The target is the Peptidase M15A C-terminal domain-containing protein from Leptospira.

Target sequence: MNLSVNFTLSELTVTQTGLPNDPDERQIVNLKRLCETILEPLREAIGKPIGINSGFRSPAVNRKIKGSVTSQHMAGEAADLCVAGMSTLDVVKTIVSLNLPYHQLINEGMAGVTWVHVSVAPQGIKPKKEILNAFGSPGRMKYQRISIG

Starting minibinder sequence: MSREERVARELVKNAIAFLKANAENFRGKGYSNEDIAETIAARGFVAASQALPMIIAEAEKAGDPEASFREIHSVFSRLHEEQLQELLREIRAQ

This is the structural model for those sequences.
């Protein structure tokens, strides 16, 4: 199933946990909005594959990986991603320069490995456009607001 | 085989299947084999990081969690690297 021109449900729901990870209709609508408003414009601008590390997470998947109990991944509103040949900070800067409607945009990492977490606001809610660093260990991440530019 | 080795092998199997599914999703979209391989290599590092919470959870079930973590992590890291390199060779040879 395609969520958008270049992004499939499969890649936005793949998990390493071995657990079921099936979004409902509302969560799929959110994933489509994330793909259309953030991921597709980003892909167009960078011209390279976007590696989706995590998209939708069921409550069981989220708990297994010690994700936040309030994670937007569980609503289908967030994805963690990387782009080969670009630092995570460069990907963050690209999203900002494109003025995409992110709610949270996080330069995130642990144990020397980094990725970008990007989310859209819940439907009908104005995006916060909040930019953070988040580093630490599973379940013990430290968040710091940062400025780009 | 030990419990720790069995856990590590299952985690590697899931991580590599994850990377294979992603490589398949990129096929037919106009990317070169090298672009796909580079993306999968970068994701291999992230996949290893994503395994940490699951390794911790399994190690905490053991009588000596620290020793269990070291064994699971050591076996996982070795096998994941070996199978990742094999996958990358397969992608580049397509």
């Amino acid at each position: 199933m395609n969520l958008s021109v270049n992004f499939t449900l499969s890649e936005l729901t793949v998990t390493q946990t071995g657990l079921p990870n099936d979004p409902d209709e509302r969560q799929i609508v959110n994933l489509k909005r994330l793909c259309e408003t953030i991921l597709e414009p980003l892909r167009e601008a960078i011209g390279k594959p976007i590696g989706i590390n995590s998209g939708f997470r069921s409550p069981a998947v989220n708990r297994k990986i010690k994700g936040s109990v309030t994670s937007q991944h569980m609503a289908g509103e967030a994805a963690d991603l990387c782009v080969a040949g670009m630092s995570t900070l460069d990907v963050v800067k690209t999203i900002v320069s494109l003025n995409l409607p992110y709610h949270q945009l996080i330069n995130e990492g642990m144990a020397g490995v980094t990725w970008v977490h990007v989310s859209v606001a819940p439907q009908g809610i104005k995006p916060k456009k909040e930019i953070l660093n988040a580093f630490g260990s599973p379940g013990r991440m430290k968040y710091q607001r940062i400025s780009i530019g | 085989m030990s419990r720790e080795e069995r856990v590590a092998r299952e985690l590697v199997k899931n991580a590599i299947a994850f990377l294979k599914a992603n490589a398949e999703n990129f096929r037919g979209k106009g990317y070169s084999n090298e672009d796909i391989a580079e993306t999968i290599a970068a994701r291999g590092f992230v996949a290893a990081s994503q395994a940490l919470p699951m390794i911790i959870a399994e190690a905490e079930k053991a009588g000596d969690p620290e020793a269990s973590f070291r064994e699971i992590h050591s076996v996982f890291s070795r096998l994941h690297e070996e199978q990742l390199q094999e996958l990358l060779r397969e992608i580049r040879a397509q």

All structures and binding outcomes here are computed predictions, not measurements.

Is the binder variant Y31→Q predicted to bind less well than the starting design?

Result: Yes, far weaker binding is predicted, so the starting design remains the current lead. Y31, in a binder loop, hydrogen bonds to the target's R43 and rests against its K48 and P49. With glutamine, the binder cannot be placed reliably. Glutamine can also form hydrogen bonds, which suggests that the ring's reach and flat surface matter.

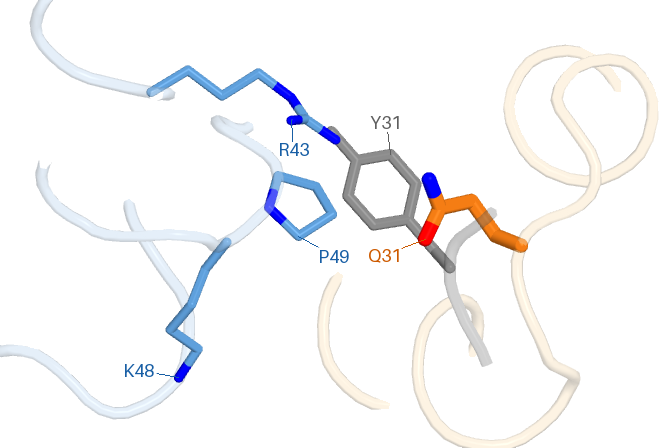
Y31→Q, with the old side chain in gray, the new one in orange, and target residues R43, K48 and P49 in blue. Throughout, dashed lines are the polar contacts of just the one model drawn; the text counts only contacts that most of the models share.

Is the F18→Y variant an improvement over the current lead?

Result: No, it is predicted to be on par, and F18 stays. From helix 1, phenylalanine lies against the target's V14, T15, Q16 and N53. Tyrosine keeps V14 and N53 and adds a hydrogen bond to the N53 backbone, but gives up T15 and Q16. The gain and losses may cancel.

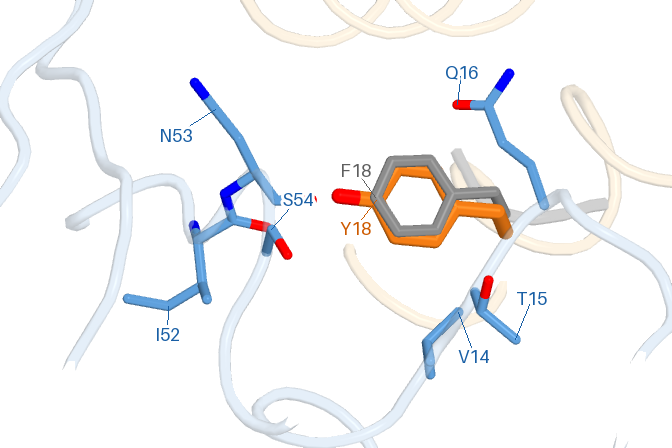
F18→Y beside target residues V14, T15, Q16 and N53.

True or false: D35→E strengthens binding to the target?

Result: True, predicted binding improves, and this variant becomes the current lead. In helix 2, aspartate sits against the target's P49, which glutamate only grazes, so the contacts do not explain the gain. One extra methylene may place the negative charge better, and glutamate generally suits a helix better than aspartate.

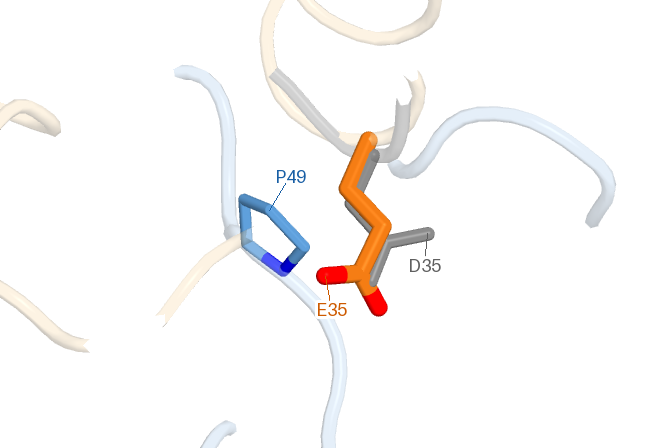
D35→E beside the target's P49.

Y31→V: keep or toss, binding-wise?

Result: Toss; modelled binding worsens greatly. Valine has neither the hydroxyl with which this loop tyrosine can bond to the target's R43 nor a ring to lay against its P49, and no dependable complex emerges. As with glutamine, the position seems to need what the full tyrosine provides.

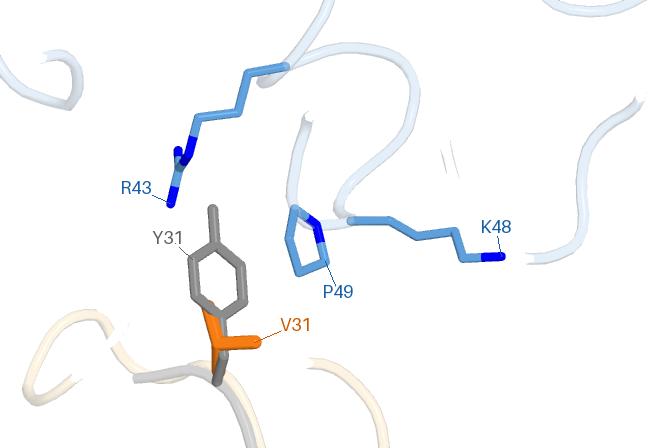
Y31→V laid onto the current lead's pose, near target residues R43, K48 and P49.

Which better describes the E35→H variant: a stronger binder than the current lead, or a weaker one?

Result: A much weaker one, by prediction, so E35 stays. Histidine makes fuller contact with the target's P49 than glutamate does, and the binder's R43 gains hydrogen bonds to the target's N53 and G51 backbone. These added contacts cannot account for the drop; the lost negative charge may be responsible.

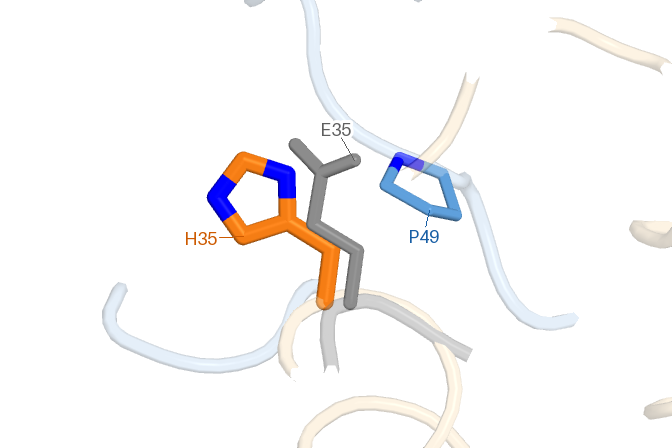
E35→H next to the target's P49.

Should the L52→V variant be expected to bind less well than the current lead?

Result: Yes, weaker binding is expected, and L52 is retained. This helix 2 leucine just brushes the target's A111 and P138, while the shorter valine makes no lasting contact. Even that light touch may help, or valine's branching close to the backbone may suit the helix less well.

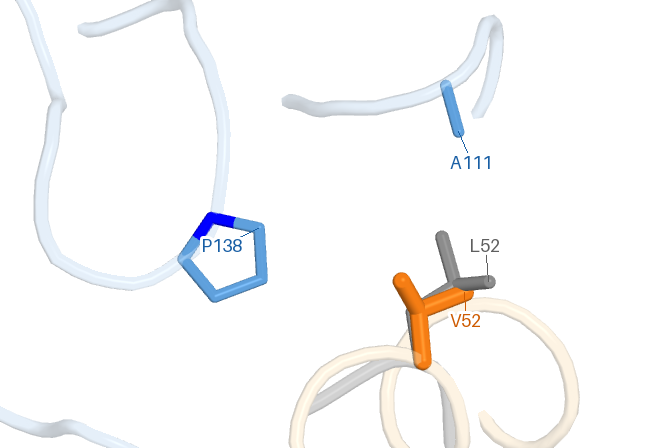
L52→V with target residues A111 and P138.

Does the E35→W variant improve on the current lead?

Result: No, it is a large step backward in predicted binding and is dropped. Glutamate skims the target's P49, whereas tryptophan finds no stable partner. The binder shifts, and its T39 loses contact with P49. Both rings tried here fare badly, suggesting a preference for a flexible, acidic side chain.

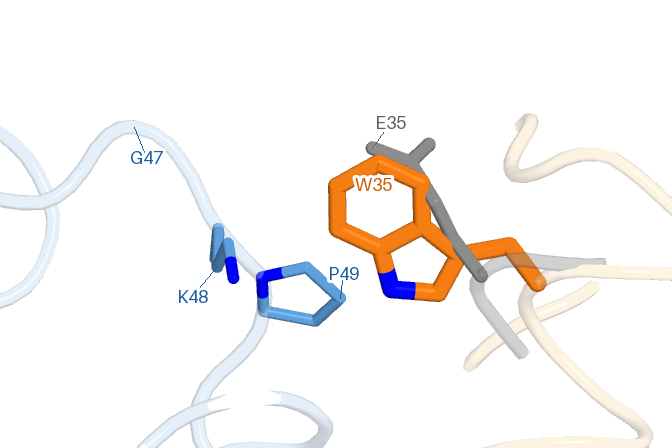
E35→W near target residues G47, K48 and P49.

True or false: N22→F tightens binding to the target?

Result: False; computed binding gets far weaker, and N22 stays. This helix 1 asparagine sits just within reach of the target's E11, V14 and I52. With phenylalanine, the bound arrangement becomes uncertain. A likely reading is that the space is too small for a ring, however lightly asparagine touches its edges.

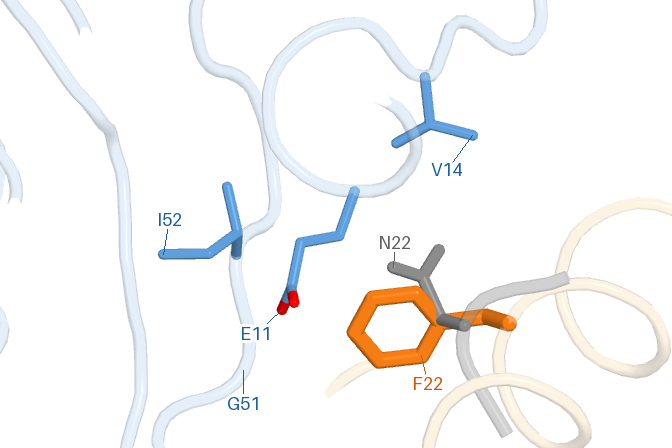
N22→F among target residues E11, V14, G51 and I52.

For binding, is N25→F one to keep or to toss?

Result: Toss; predicted binding falls sharply. Asparagine, in helix 1, lies against the target's E11, while the phenylalanine variant has no trustworthy placement from which to read contacts. A rigid aromatic ring may fit poorly beside this polar stretch of the target.

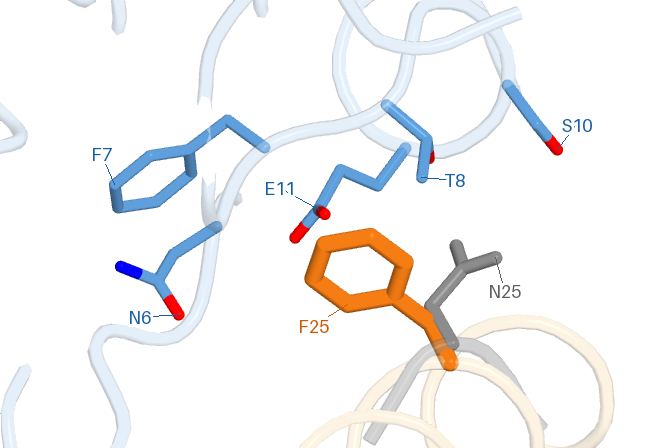
N25→F laid onto the current lead's pose, near target residues N6, F7, T8, S10 and E11.

Is the K29→H variant a stronger binder than the current lead, or a weaker one?

Result: It is modelled as far weaker, so K29 remains. Lysine reaches from helix 1 to form a salt bridge with the target's E11 and a hydrogen bond to its N6 backbone. Histidine, shorter and mostly uncharged, makes only glancing contact with the target's V5, N6 and T8. The binder's I56 gains contact with the target's P138, apparently too little to replace those polar bonds.

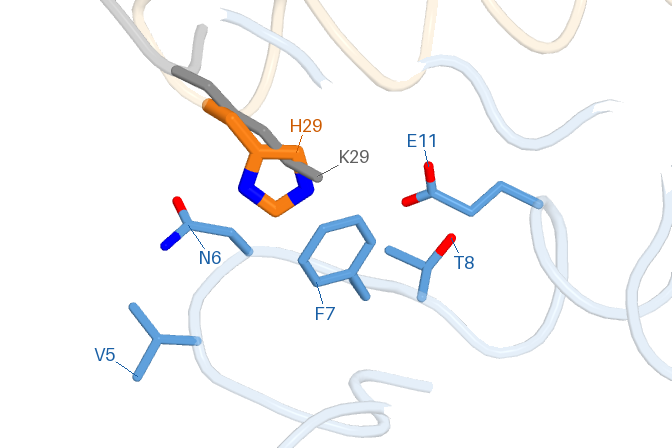
K29→H with target residues V5, N6, T8 and E11.

Would the P53→W variant be expected to bind less well than the current lead?

Result: Yes, weaker binding is predicted, and P53 stays. In helix 2, proline nestles against the target's I65, K66 and P138. Tryptophan keeps P138 but trades the other two for M110 and S137. Elsewhere, the binder's A21, K29 and R43 gain contacts, while its M54 loses the target's T17. Compact proline seems to seat this part of the helix better.

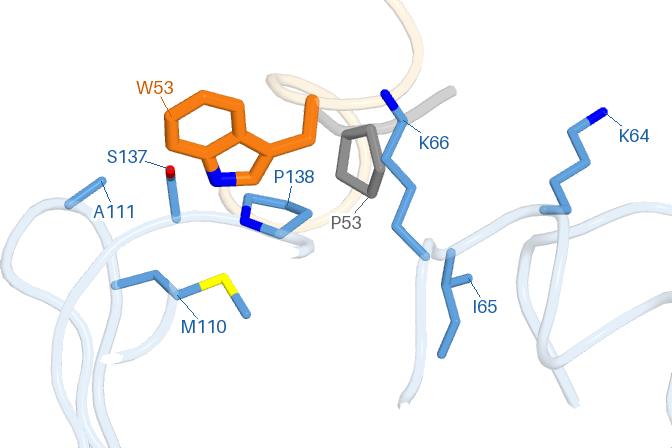
P53→W among target residues I65, K66, M110, S137 and P138.

Is the F26→W variant an improvement for binding the target?

Result: No, it is predicted to fall far behind the current lead and is set aside. Phenylalanine in helix 1 covers the target's P49 and I50. Tryptophan meets G51 instead, and the binder's T39 also loses P49. Although the binder's R43 gains hydrogen bonds to the target's N53 and G51 backbone, the larger ring probably spoils the nonpolar fit around P49.

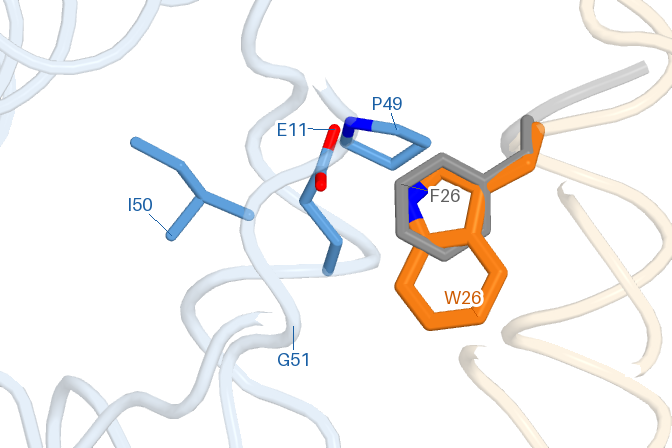
F26→W beside target residues E11, P49, I50 and G51.

True or false: S49→A strengthens binding?

Result: True, modelled binding improves, and the edit joins D35→E in the current lead. Both serine and alanine touch the target's V113 from helix 2. With alanine, the binder's Q50 also meets the target's W115, and its I56 meets the target's P138. Removing a hydroxyl plausibly suits the nonpolar valine, and alanine may steady the helix too.

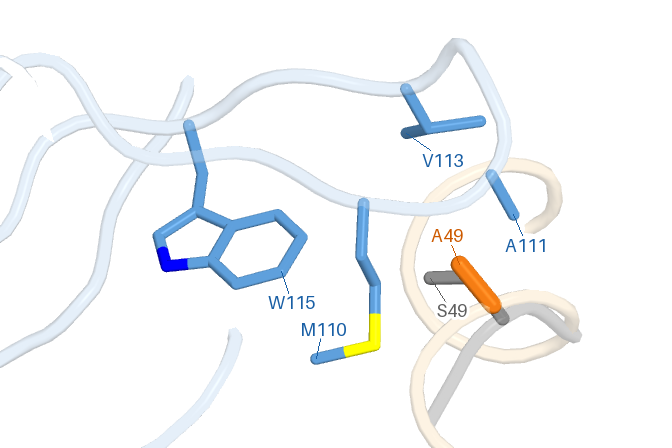
S49→A near target residues M110, A111, V113 and W115.

M54→R: keep or toss, as far as binding goes?

Result: Toss; binding is expected to be much worse. Methionine in helix 2 lies along the target's T17 and K64. Arginine instead contacts the target's Q16 and hydrogen bonds to its backbone. Meanwhile, the binder's P53 loses the target's I65 and K66, and its I56 loses P138. A positive charge near two target lysines may push this stretch of helix away.

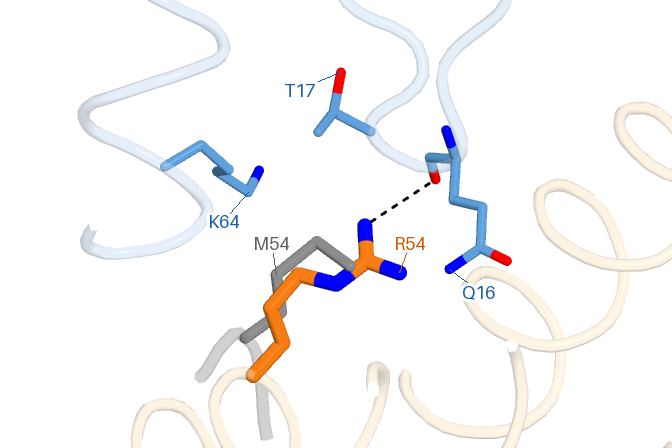
M54→R with target residues Q16, T17 and K64.

Which better describes the N25→L variant: stronger than the current lead, or weaker?

Result: Neither; it is predicted to bind about equally, and N25 stays. Leucine preserves asparagine's contact with the target's E11 and adds S10. Since this nonpolar side chain is tolerated, phenylalanine's trouble here probably comes from size or shape more than from lost polarity.

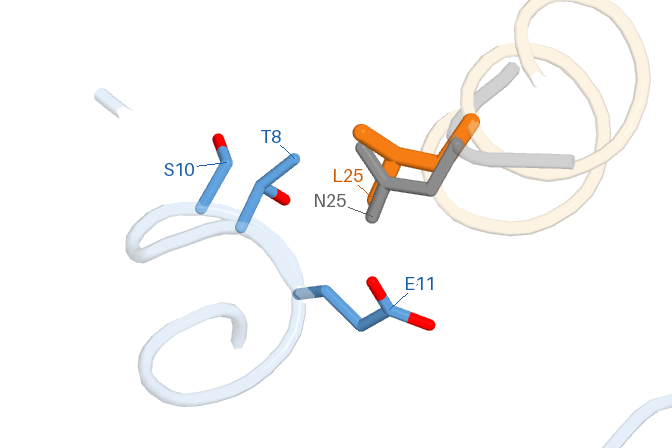
N25→L beside target residues T8, S10 and E11.

Would one expect the binder variant R43→M to bind less well than the current lead?

Result: No; far better binding is expected, and it becomes the current lead. The helix 2 arginine lies across the target's G51 and I52 and hydrogen bonds to the I52 backbone. Methionine gives up that bond but still touches both residues, adds the target's C82, and bonds through its own backbone to the target's N53.

Elsewhere, the binder's N25 and Q50 gain hydrogen bonds to the target's E11 and D80, respectively, and its V46 exchanges the target's V113 for C82. A flexible, uncharged side chain probably fits these strands better, letting neighboring residues settle in.

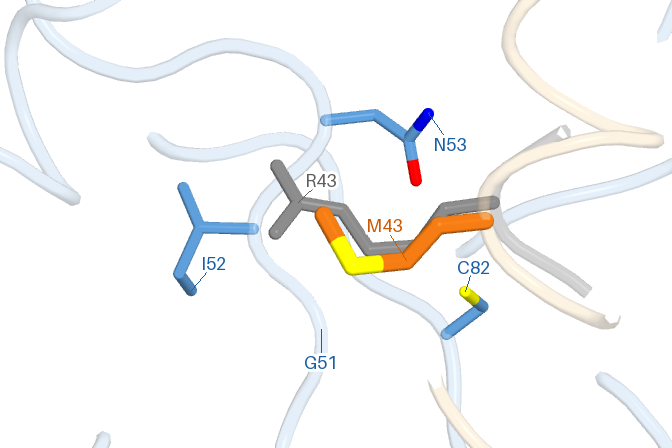
The binder's R43→M against target residues G51, I52, N53 and C82.

Is the F26→L variant an advance on the current lead?

Result: No, its computed binding is on par, so F26 is retained. Phenylalanine contacts the target's P49 and I50, while leucine only grazes P49. New contacts from the binder's M43 and M54, to the target's N53 and Q16 respectively, may compensate. The position seems to accept a smaller nonpolar residue more readily than a larger one, though tryptophan is tested on an earlier lead.

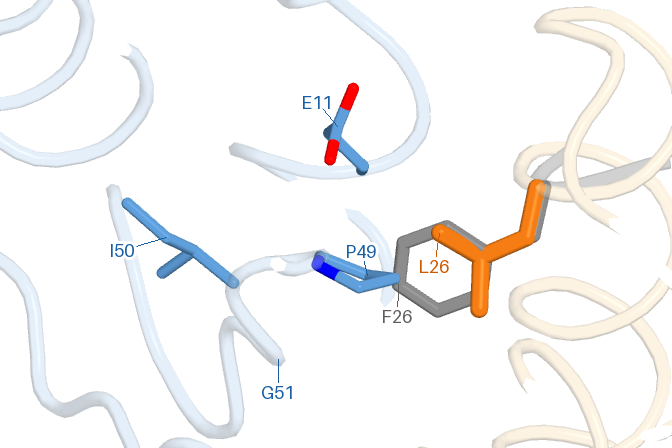
F26→L near target residues E11, P49, I50 and G51.

The best design overall carries D35→E/R43→M/S49→A and is predicted to bind far better than the start, with a confidently modelled interface.

Final sequence: MSREERVARELVKNAIAFLKANAENFRGKGYSNEEIAETIAAMGFVAAAQALPMIIAEAEKAGDPEASFREIHSVFSRLHEEQLQELLREIRAQ

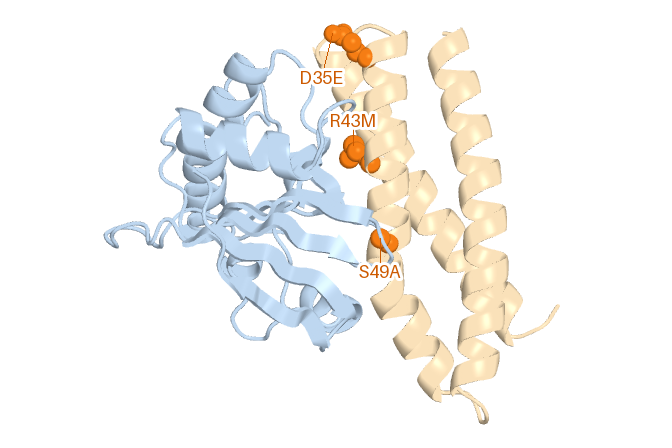
The whole final complex, with the target in pale blue, the binder in pale orange, and side chains that differ from the start as orange spheres.

What does this target want from a binder?

In helix 1 and the following loop, the predictions favor phenylalanine or tyrosine at binder position 18 against the target's V14 and N53, and lysine at 29 to pair with its E11. Around the target's P49, they favor phenylalanine or leucine at binder position 26 and tyrosine at 31, which also bonds to the target's R43. Position 25 accepts asparagine or leucine.

In helix 2, they favor glutamate at 35, alanine at 49 beside the target's V113, and especially methionine at 43 against its G51, I52 and C82. Leucine at 52, proline at 53 and methionine at 54 each outperform the one alternative tried. The binder's V46 and Q50 both contact the target's W115, though no variant tests them.

The predictions disfavor phenylalanine at binder positions 22 and 25, tryptophan at 26, 35 and 53, histidine in place of the charges at 29 and 35, smaller substitutes for Y31, and arginine at 54 near the target's lysines. Matching size and charge to the local surface appears to count for more than simply adding contacts.